# Side-chain changes in an antibody Fv directed at a blue copper domain protein

A site made of loops poses an awkward chemical problem. Here, glycine-rich turns and small polar residues are interspersed with hydrophobic side chains and acidic groups, so a binder must cover nonpolar surface without stranding polar atoms away from water. The target is a blue (type 1) copper domain-containing protein from a Flavobacteriales bacterium, and the binder is an antibody Fv.

Target sequence: MKNQILIASLVLVFFSCSKQSNEPSNTENIIRTSGLNFVPSTLNCNIGDTIFFELGGTHNAIEVSEETYNSSSSTPLENGFIFDFGSSGYIIANELKTYYYVCTPHLPNMKARIVVN

Starting design: VH: DVQLQESGPSLVKPSQTLSLTCSVTGDSGIPKSMSWIRKFPGNRLEYMGFVGSLGDAYYNPSLKSRISITRDTSKNQYYLDLNSVTTEDTATYYCANSGPAYWGQGTLVTVSA VL: DIVLTQSPATLSVTPGNSVSLSCRASQSIGGSLHWYQQKSHESPRLLIKYSSMLVSGIPSRFSGSGSGTDFTLSINSVETEDFGMYFCQQVIDTQKTFGGGTKLEIK

Computed backbone of the complex, before any changes:
């Protein structure tokens, strides 16, 4: 007969500093504006997802071609989405593509993309 | 269909505040912003400003010391206040939305002693 | 500030002929220009968005072109219902400035 003595180890639970994230979570596929930025500047989503836009009054969101995006220009993509200054709206990501878009008064830096996987 | 209608006084005395209401009816889908535009005698248009979908407002710099654009989303109404009017503020006032593709009928406001 | 200059101020045309209306911006606005029609006793009507995008329900005889500072509204074979005022508007920034207008009238 082997008696197994279970030594109850006193587990000193050291509270490691639990890092509570104060960063906003964008799990709802919502694009917002903050300062001179789209947030997030790259949104990853799945085909069939709905993507919401909530724009501050100084910002629009105009879909452009990749070439226009790379040159920081503002020519709208034919049949692309257009959200005017301070508007709210949505798109449905029905294609495996990357959407490129800009805020026209805040180029060259205020531009972003939606990557549909 | 979305319908926009302006209402308010047709006559205002100089130095008073011009106050107009834009009422929105019908299924708007995206009704959360509103612009105000005016047309002067002689067919000149002026963009006055707007209130955005988040409730922030933008005003034409030529008016920004005198203008206020606000909204009451529970009533689906938008408001224009223009302080300290003069005869030069005599115009037809429009509210408008979506680019704007939707316009009210316009209301003529005369500023006269 | 962005200034839009429309020319001519008045354009007289015989129905059936084609016309072009000009809008010039004081600085580049890319393609961010709208065109409106306003007939007597009516509210403005959006015709063209972003220089060349024809609005649904607008007759295909209307077209727009241009980029940067020089923009054109074209009406192919003017009809009697087309007479009235035409305005351009820049939408590159929140000032959303209008041009002074062109009156299209019967010759």
């Amino acid at each position: 007969m082997k008696n197994q003595i279970l030594i109850a180890s006193l587990v000193l639970v050291f509270f490691s500093c639990s890092k509570q994230s104060n960063e906003p979570s964008n799990t709802e596929n919502i694009i917002r504006t903050s300062g001179l930025n789209f947030v997030p500047s790259t949104l990853n989503c799945n085909i069939g997802d709905t993507i919401f836009f909530e724009l501050g009054g100084t910002h629009n969101a105009i879909e452009v071609s990749e070439e226009t995006y790379n040159s920081s220009s503002s020519t709208p993509l034919e049949n692309g989405f257009i959200f005017d200054f301070g508007s709210s709206g949505y798109i449905i990501a029905n294609e495996l593509k990357t959407y490129y878009y800009v805020c026209t008064p805040h180029l060259p830096n205020m531009k972003a993309r939606i990557v549909v996987n | 269909d979305v319908q926009l209608q302006e209402s308010g006084p047709s006559l205002v005395k100089p130095s008073q505040t011009l106050s107009l209401t834009c009422s929105v009816t019908g299924d708007s889908g995206i009704p959360k912003s509103m612009s105000w535009i005016r047309k002067f005698p002689g067919n000149r248009l002026e963009y006055m400003g707007f209130v955005g979908s988040l409730g922030d407002a933008y005003y034409n710099p030529s008016l920004k010391s005198r203008i206020s654009i606000t909204r009451d989303t529970s009533k689906n109404q938008y408001y224009l206040d223009l302080n300290s009017v003069t005869t030069e503020d005599t115009a037809t006032y429009y509210c408008a939305n979506s680019g704007p593709a939707y316009w009210g009928q316009g209301t003529l406001v005369t500023v006269s002693a | 500030d962005i200034v839009l200059t429309q020319s001519p101020a008045t354009l007289s045309v015989t129905p059936g002929n084609s016309v072009s209306l000009s809008c010039r911006a004081s600085q580049s606005i890319g393609g961010s220009l709208h065109w409106y029609q306003q007939k007597s006793h009516e509210s403005p009507r959006l015709l063209i968005k972003y220089s060349s995008m024809l609005v649904s329900g607008i007759p295909s005889r209307f077209s727009g072109s241009g980029s940067g500072t020089d923009f054109t509204l074209s009406i192919n074979s003017v009809e009697t219902e087309d007479f009235g005022m035409y305005f351009c508007q820049q939408v590159i920034d929140t000032q959303k400035t209008f041009g002074g207008g062109t009156k299209l009238e019967i010759k």

All structures and all changes in binding are computed, not measured. Binder residues carry the prefix H: (heavy chain) or L: (light chain), and target residues carry none. Numbering runs sequentially along each chain and follows no antibody scheme. Each trial modifies the parent, meaning the best design so far, and is compared with it.

## Trial 1: Leucine in place of L:Lys96

In CDR-L3, L:Lys96 forms a salt bridge with Asp84 and rests against Phe85. In the leucine variant, predicted recognition of the target is poorer than in the parent.

Leucine keeps the Phe85 contact but cannot pair with the carboxylate. New packing of H:Asp56 against Gly56 and of L:Thr94 against Thr58 does not compensate, which suggests that the lysine's charge matters.

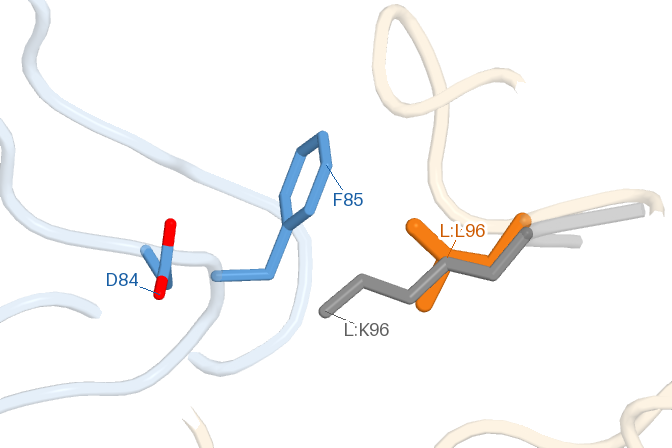
Leucine (orange) in place of L:Lys96 (gray), with target residues Asp84 and Phe85 in blue. The close-ups each come from a single predicted structure, whose polar contacts are dashed; the text goes by what most predictions agree on, which may be fewer bonds.

## Trial 2: Histidine in place of H:Asp56

H:Asp56, in CDR-H2, hydrogen-bonds to the backbone of Gly57. With histidine here, the binder is predicted to hold the target less firmly.

Histidine finds no lasting contact. The missing hydrogen bond may contribute, as may a poor fit of the larger ring beside this glycine turn.

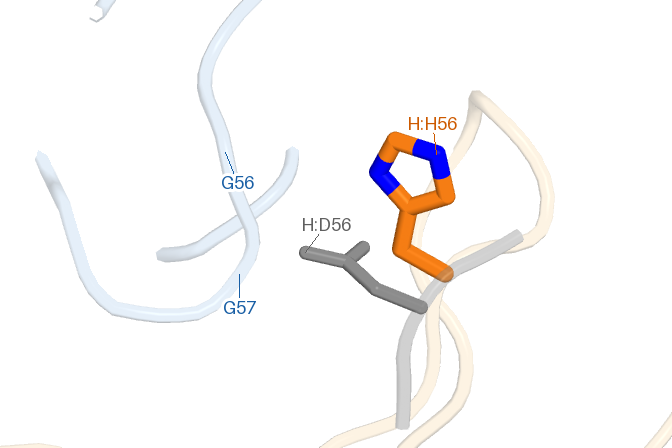
Histidine in place of H:Asp56, with Gly56 and Gly57.

## Trial 3: Threonine in place of H:Asp56 and serine in place of L:Gly31

The aspartate bonded to Gly57 changes again, along with a CDR-L1 glycine that grazes Ser74. Grafting both changes onto the parent leaves its modelled grip about the same, and neither is carried forward.

H:Thr56 only brushes Gly57, while L:Ser31 lies lightly against Ser74, Thr75 and Pro76. The Gly57 hydrogen bond therefore seems dispensable in this setting, although one change could be offsetting the other.

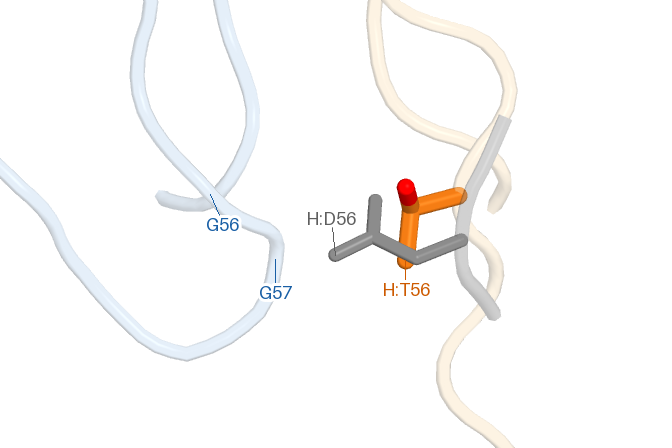
Threonine in place of H:Asp56, with Gly56 and Gly57.

## Trial 4: Valine in place of H:Ile30

H:Ile30, in CDR-H1, makes marginal contact with Ser88. In summary, valine is predicted to be a neutral change, and the parent stays.

The shorter side chain has no persistent partner, so the original contact probably contributes little.

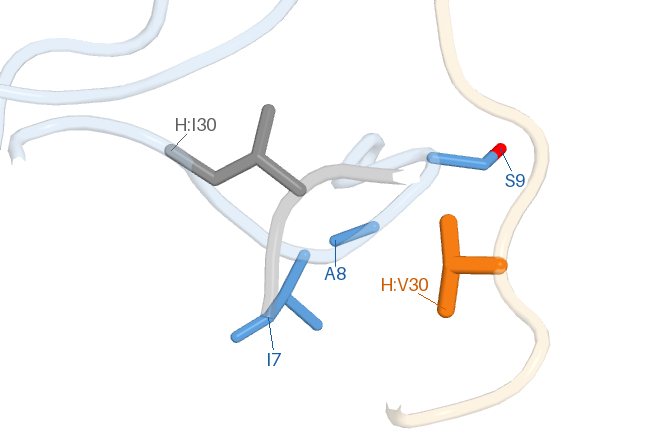
Valine in place of H:Ile30, with the old binder laid onto the new pose and Ile7, Ala8 and Ser9 drawn.

## Trial 5: Glycine in place of H:Pro31 and arginine in place of L:Met53

H:Pro31, in CDR-H1, has no stable contact, whereas L:Met53, in CDR-L2, lies against Ile82. In this variant, predicted recognition improves, and the design with both changes becomes the parent.

L:Arg53 preserves the Ile82 packing and adds hydrogen bonds to the backbone of Leu77 and Gly80. Arginine suits such a loop because its aliphatic stem can cover a hydrophobic residue while its guanidinium group donates to carbonyls. This is the likelier source of the gain, since H:Gly31 remains unengaged, but the two changes are not tested separately.

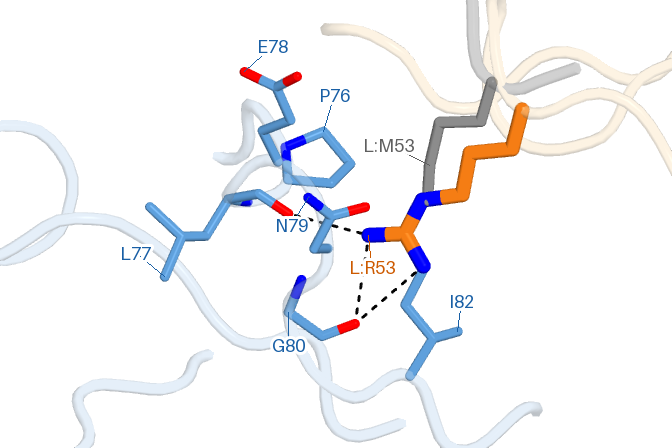
Arginine in place of L:Met53, with Pro76 through Gly80 and Ile82.

## Trial 6: Methionine in place of H:Gly52

H:Gly52, in CDR-H2, only just reaches Gly86. With methionine, the binder is expected to hold the target more firmly, and this design becomes the parent.

H:Met52 packs against Gly56 and Gly86, and H:Tyr58 now meets Gly57 and Thr58. In exchange, H:Ser53 loses its hydrogen bonds to Gly86, and H:Phe50 leaves Phe85. Glycines leave their backbone accessible, and covering it with a flexible nonpolar side chain apparently outweighs these losses.

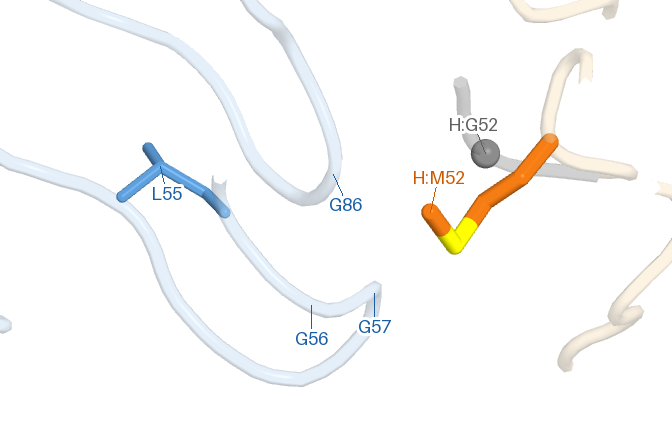
Methionine in place of H:Gly52, with Leu55, Gly56, Gly57 and Gly86.

## Trial 7: Threonine in place of L:Gly31

In the current parent, L:Gly31 skims Ser74, Thr75 and Pro76. Introducing threonine greatly loosens the predicted grip.

Threonine makes the same faint contacts, but L:Arg53 loses its Gly80 hydrogen bond and its Ile82 packing. Serine appears tolerated in trial 3, albeit with a second change and an earlier parent, so threonine's branching may be what disturbs the neighboring loop.

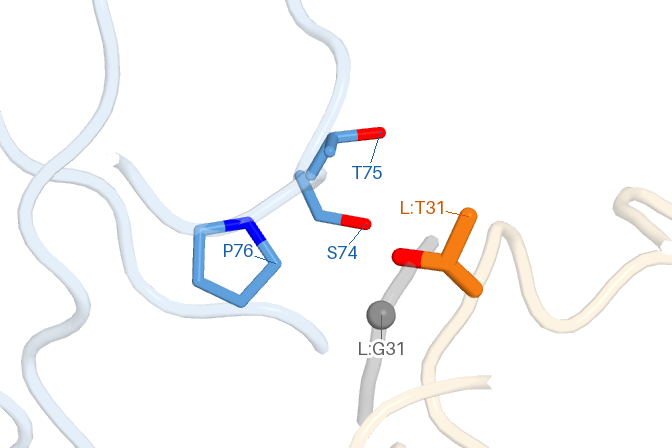
Threonine in place of L:Gly31, with Ser74, Thr75 and Pro76.

## Trial 8: Asparagine in place of H:Ser98 and glutamate in place of L:Thr94

H:Ser98, in CDR-H3, has no regular partner, and L:Thr94, in CDR-L3, leans on Phe85. The pair amounts to a large predicted setback.

H:Asn98 stays unengaged, while L:Glu94 packs against Thr58 and Phe85. H:Phe50 regains Phe85 as L:Lys96 loses it. A carboxylate beside an aromatic ring may be costly, though this trial alone cannot assign the effect.

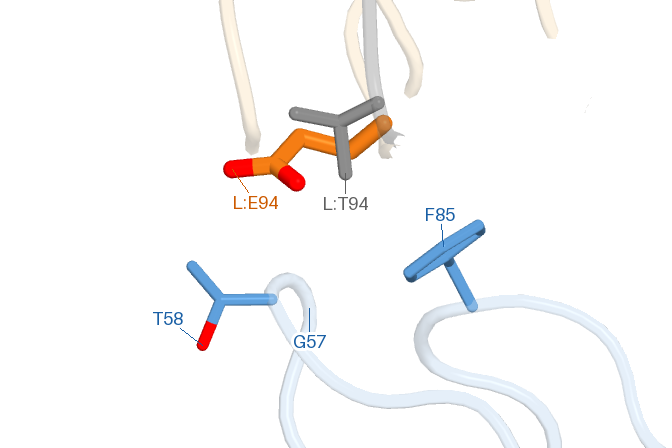
Glutamate in place of L:Thr94, with Gly57, Thr58 and Phe85.

## Trial 9: Threonine in place of L:Asp93 and glutamate in place of L:Thr94

L:Asp93 lightly touches Phe85 and Pro105, next to the threonine that rests on Phe85. In the double variant, computed recognition is far poorer than in the parent.

The modelled complex is too uncertain for its contacts to be interpreted, so it offers no structural explanation.

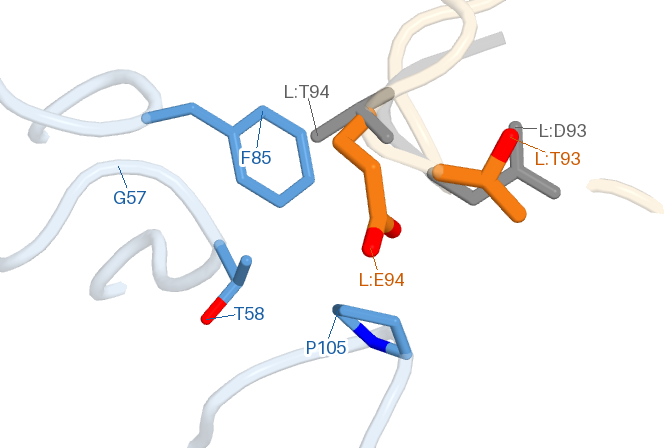
Threonine in place of L:Asp93 and glutamate in place of L:Thr94, with Gly57, Thr58, Phe85 and Pro105.

## Trial 10: Methionine in place of L:Ser32 and glutamate in place of L:Thr94

L:Ser32, in CDR-L1, grazes Thr104, and L:Thr94 contacts Phe85. With both changes, the binder is predicted to hold the target much less firmly.

L:Met32 reaches Ile62, Pro76 and Thr104, while L:Glu94 and H:Phe50 both meet Phe85. The added packing does not rescue the design, and suspicion falls on the recurring glutamate.

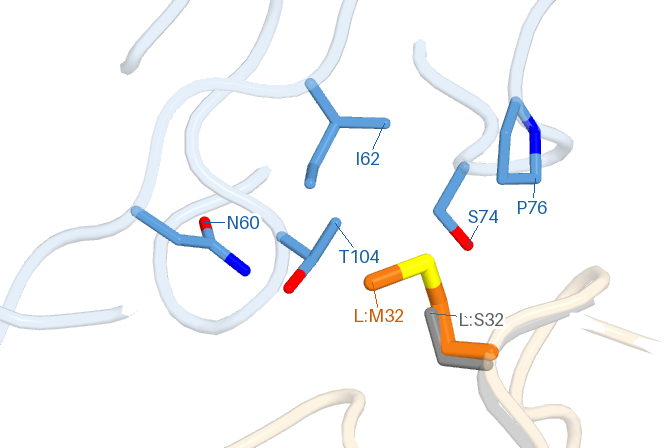
Methionine in place of L:Ser32, with Asn60, Ile62, Ser74, Pro76 and Thr104.

## Trial 11: Proline in place of H:Ser33 and asparagine in place of H:Ser98

Neither serine, in CDR-H1 and CDR-H3 respectively, engages the target consistently. Grafting the pair onto the parent leaves its predicted grip essentially unchanged, and the parent is retained.

H:Pro33 packs against Gly86 and Ser87, and H:Gly31 gains a main-chain hydrogen bond with the backbone of Ser88. H:Asn98 has no steady partner. The contacts do not explain why these additions bring no benefit.

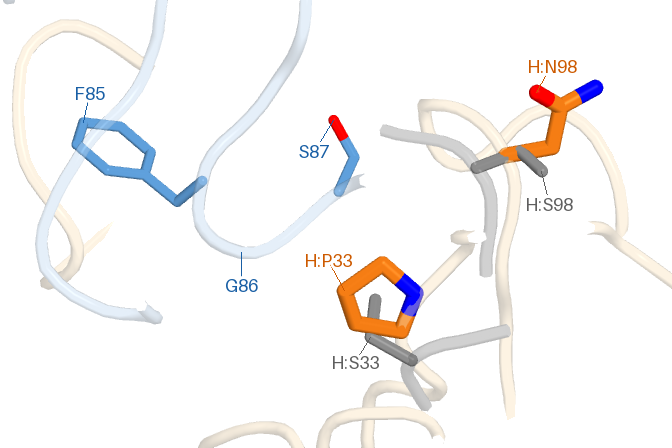
Proline in place of H:Ser33 and asparagine in place of H:Ser98, with Phe85, Gly86 and Ser87.

## Trial 12: Leucine in place of L:Ile92 and threonine in place of L:Asp93

In CDR-L3, L:Ile92 packs against Thr104 and hydrogen-bonds to it through its own backbone, while L:Asp93 brushes Phe85 and Pro105. The computed result is a large setback.

L:Leu92 keeps both Thr104 interactions, and L:Thr93 loses only the slight Pro105 contact. Such small differences do not account for the size of the loss.

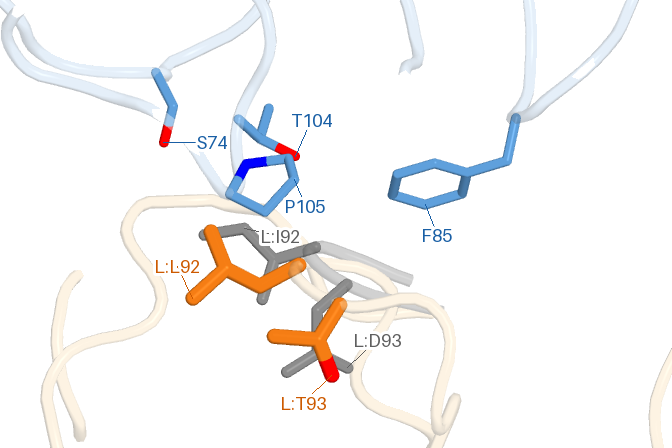
Leucine in place of L:Ile92 and threonine in place of L:Asp93, with Ser74, Phe85, Thr104 and Pro105.

## Trial 13: Glutamate in place of L:Thr94

The threonine against Phe85 now changes alone. In the glutamate variant, predicted recognition is far poorer than in the parent.

L:Glu94 still lies against Phe85, so the likely problem is chemical. Its charge may be partly stripped of water by the ring, or repelled by nearby Asp84. This change alone could account for the losses in trials 8 to 10.

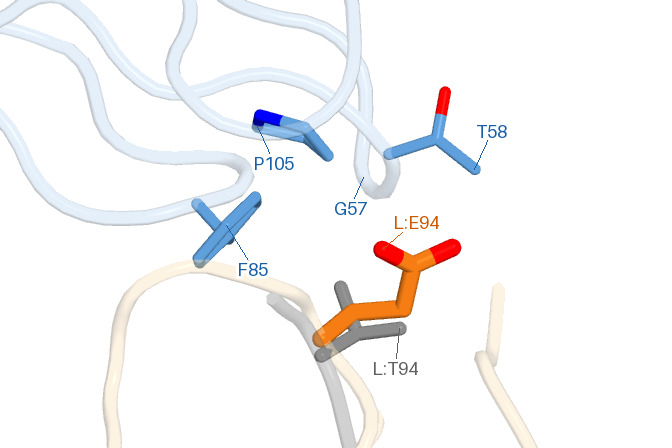
Glutamate in place of L:Thr94, with Gly57, Thr58, Phe85 and Pro105.

## Trial 14: Leucine in place of L:Ile92 and glutamate in place of L:Thr94

The original residues contact Thr104 and Phe85, respectively. With both replaced, the modelled binder holds the target much less firmly.

L:Leu92 still packs against Thr104 but lacks the backbone hydrogen bond, and L:Glu94 meets Thr58 instead of Phe85. The loop may be shifting to accommodate the charge, and the leucine's own effect remains unresolved.

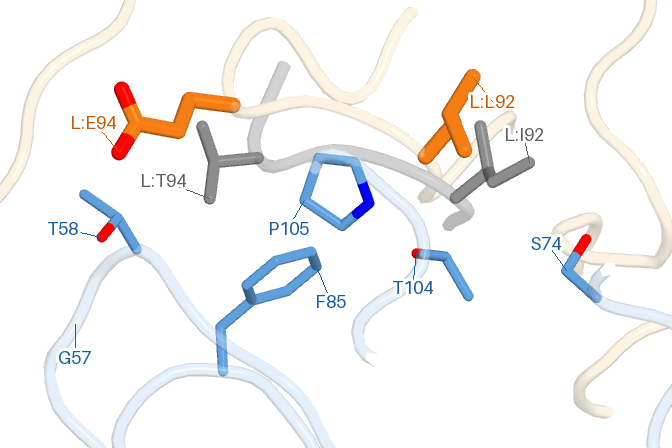
Leucine in place of L:Ile92 and glutamate in place of L:Thr94, with Thr58, Phe85, Thr104 and other nearby target residues.

## Trial 15: Threonine in place of L:Asp93

This aspartate makes only glancing contact with Phe85 and Pro105. Placing threonine alone on the parent sharply loosens its predicted grip.

L:Thr93 grazes only Phe85, a difference that explains little. The aspartate may instead support the conformation of CDR-L3. Its replacement is sufficient to give a loss like that in trial 12.

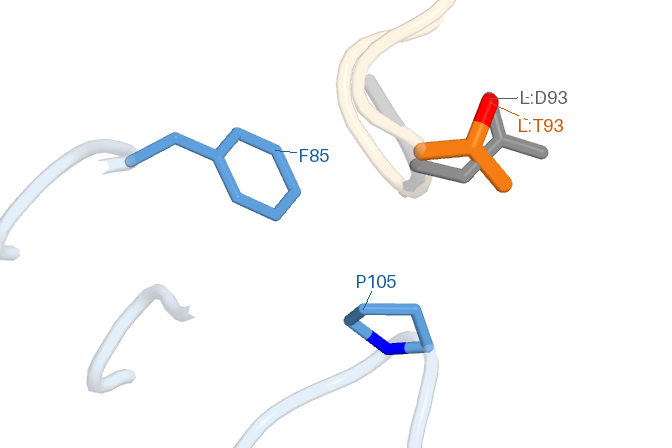
Threonine in place of L:Asp93, with Phe85 and Pro105.

## Trial 16: Proline in place of H:Ser33

H:Ser33 has no sustained contact in the parent. Proline alone is predicted to be a neutral change and is not adopted.

It again packs against Gly86 and Ser87. That contact may be worth little, or it may be offset by the constraint proline puts on the backbone.

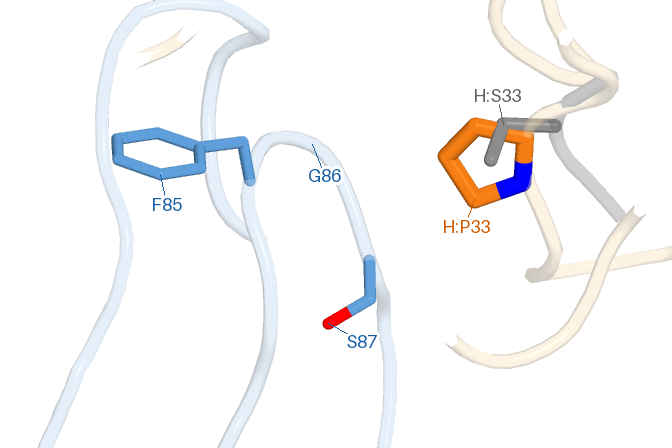
Proline in place of H:Ser33, with Phe85, Gly86 and Ser87.

## Trial 17: Aspartate in place of H:Lys32 and leucine in place of L:Gly30

H:Lys32, in CDR-H1, has no stable partner, and L:Gly30, in CDR-L1, skims Ser74 and Thr75. In this variant, recognition is expected to be far poorer than in the parent.

L:Leu30 packs against Ser74, while H:Asp32 remains unengaged. Charge reversal facing an acidic site could be responsible, as could the loss of glycine's conformational freedom, and the trial cannot distinguish them.

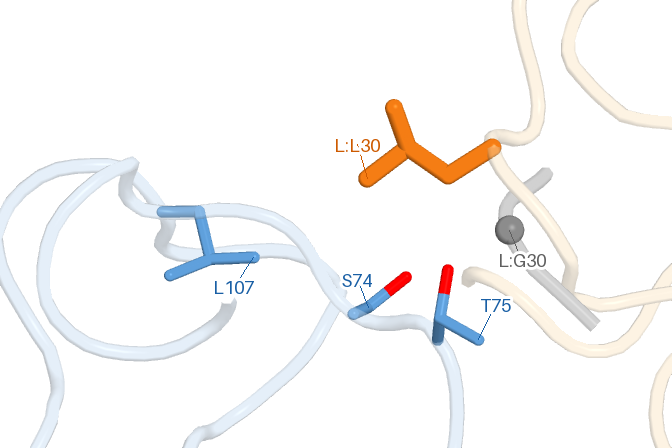
Leucine in place of L:Gly30, with Ser74, Thr75 and Leu107.

## Trial 18: Asparagine in place of H:Ser98

This CDR-H3 serine makes no lasting contact. With asparagine alone, the binder is predicted to hold the target about as firmly, and the parent stands.

Asparagine is also out of reach of the target, which probably explains the indifference.

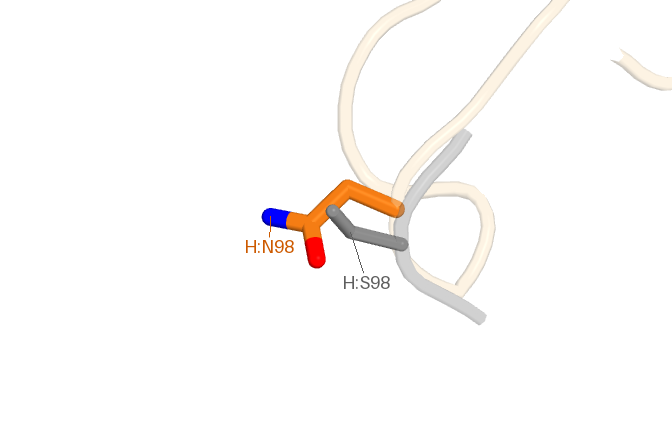
Asparagine in place of H:Ser98, with no target residue close enough to be drawn.

## The final design

The best design overall is that of trial 6, which has a confidently modelled interface and is predicted to bind better than the starting Fv. It carries glycine in place of H:Pro31, methionine in place of H:Gly52 and arginine in place of L:Met53.

Final sequence: VH: DVQLQESGPSLVKPSQTLSLTCSVTGDSGIGKSMSWIRKFPGNRLEYMGFVMSLGDAYYNPSLKSRISITRDTSKNQYYLDLNSVTTEDTATYYCANSGPAYWGQGTLVTVSA VL: DIVLTQSPATLSVTPGNSVSLSCRASQSIGGSLHWYQQKSHESPRLLIKYSSRLVSGIPSRFSGSGSGTDFTLSINSVETEDFGMYFCQQVIDTQKTFGGGTKLEIK

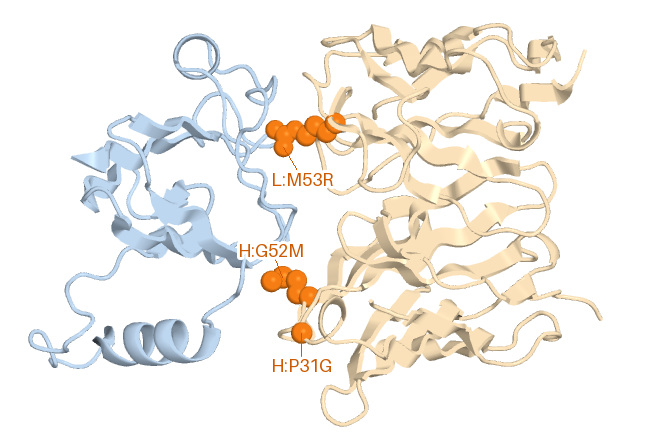
The whole final complex, with the target pale blue, the binder pale orange and the side chains that differ from the start as orange spheres.

## What the target wants from a binder

The predictions favor side chains that make use of the target's exposed loop backbone. In CDR-H2, this means nonpolar and aromatic cover, with H:Met52 over Gly56 and Gly86, H:Phe50 over Gly57, and H:Tyr58 over Gly57 and Thr58. In CDR-L2, it appears to mean a long hydrogen-bond donor, L:Arg53, which reaches Leu77 and Gly80 and shares Ile82 with L:Tyr50.

In CDR-L3, the predictions favor the original residues: a positive charge at L:Lys96 for Asp84, a small uncharged L:Thr94 against Phe85, and L:Asp93 despite its sparse contacts. L:Ile92 supplies the contact with Thr104, although it is never changed alone.

The models argue against glutamate at L:94, threonine at L:93 or L:31, leucine at L:96 and histidine at H:56, and against combining aspartate at H:32 with leucine at L:30. They are indifferent to the changes tried at H:30, H:33 and H:98. Extra contact alone is a poor guide, and the designs predicted to improve add backbone-directed interactions while keeping the salt bridge to Asp84 and placing no new negative charge against Phe85.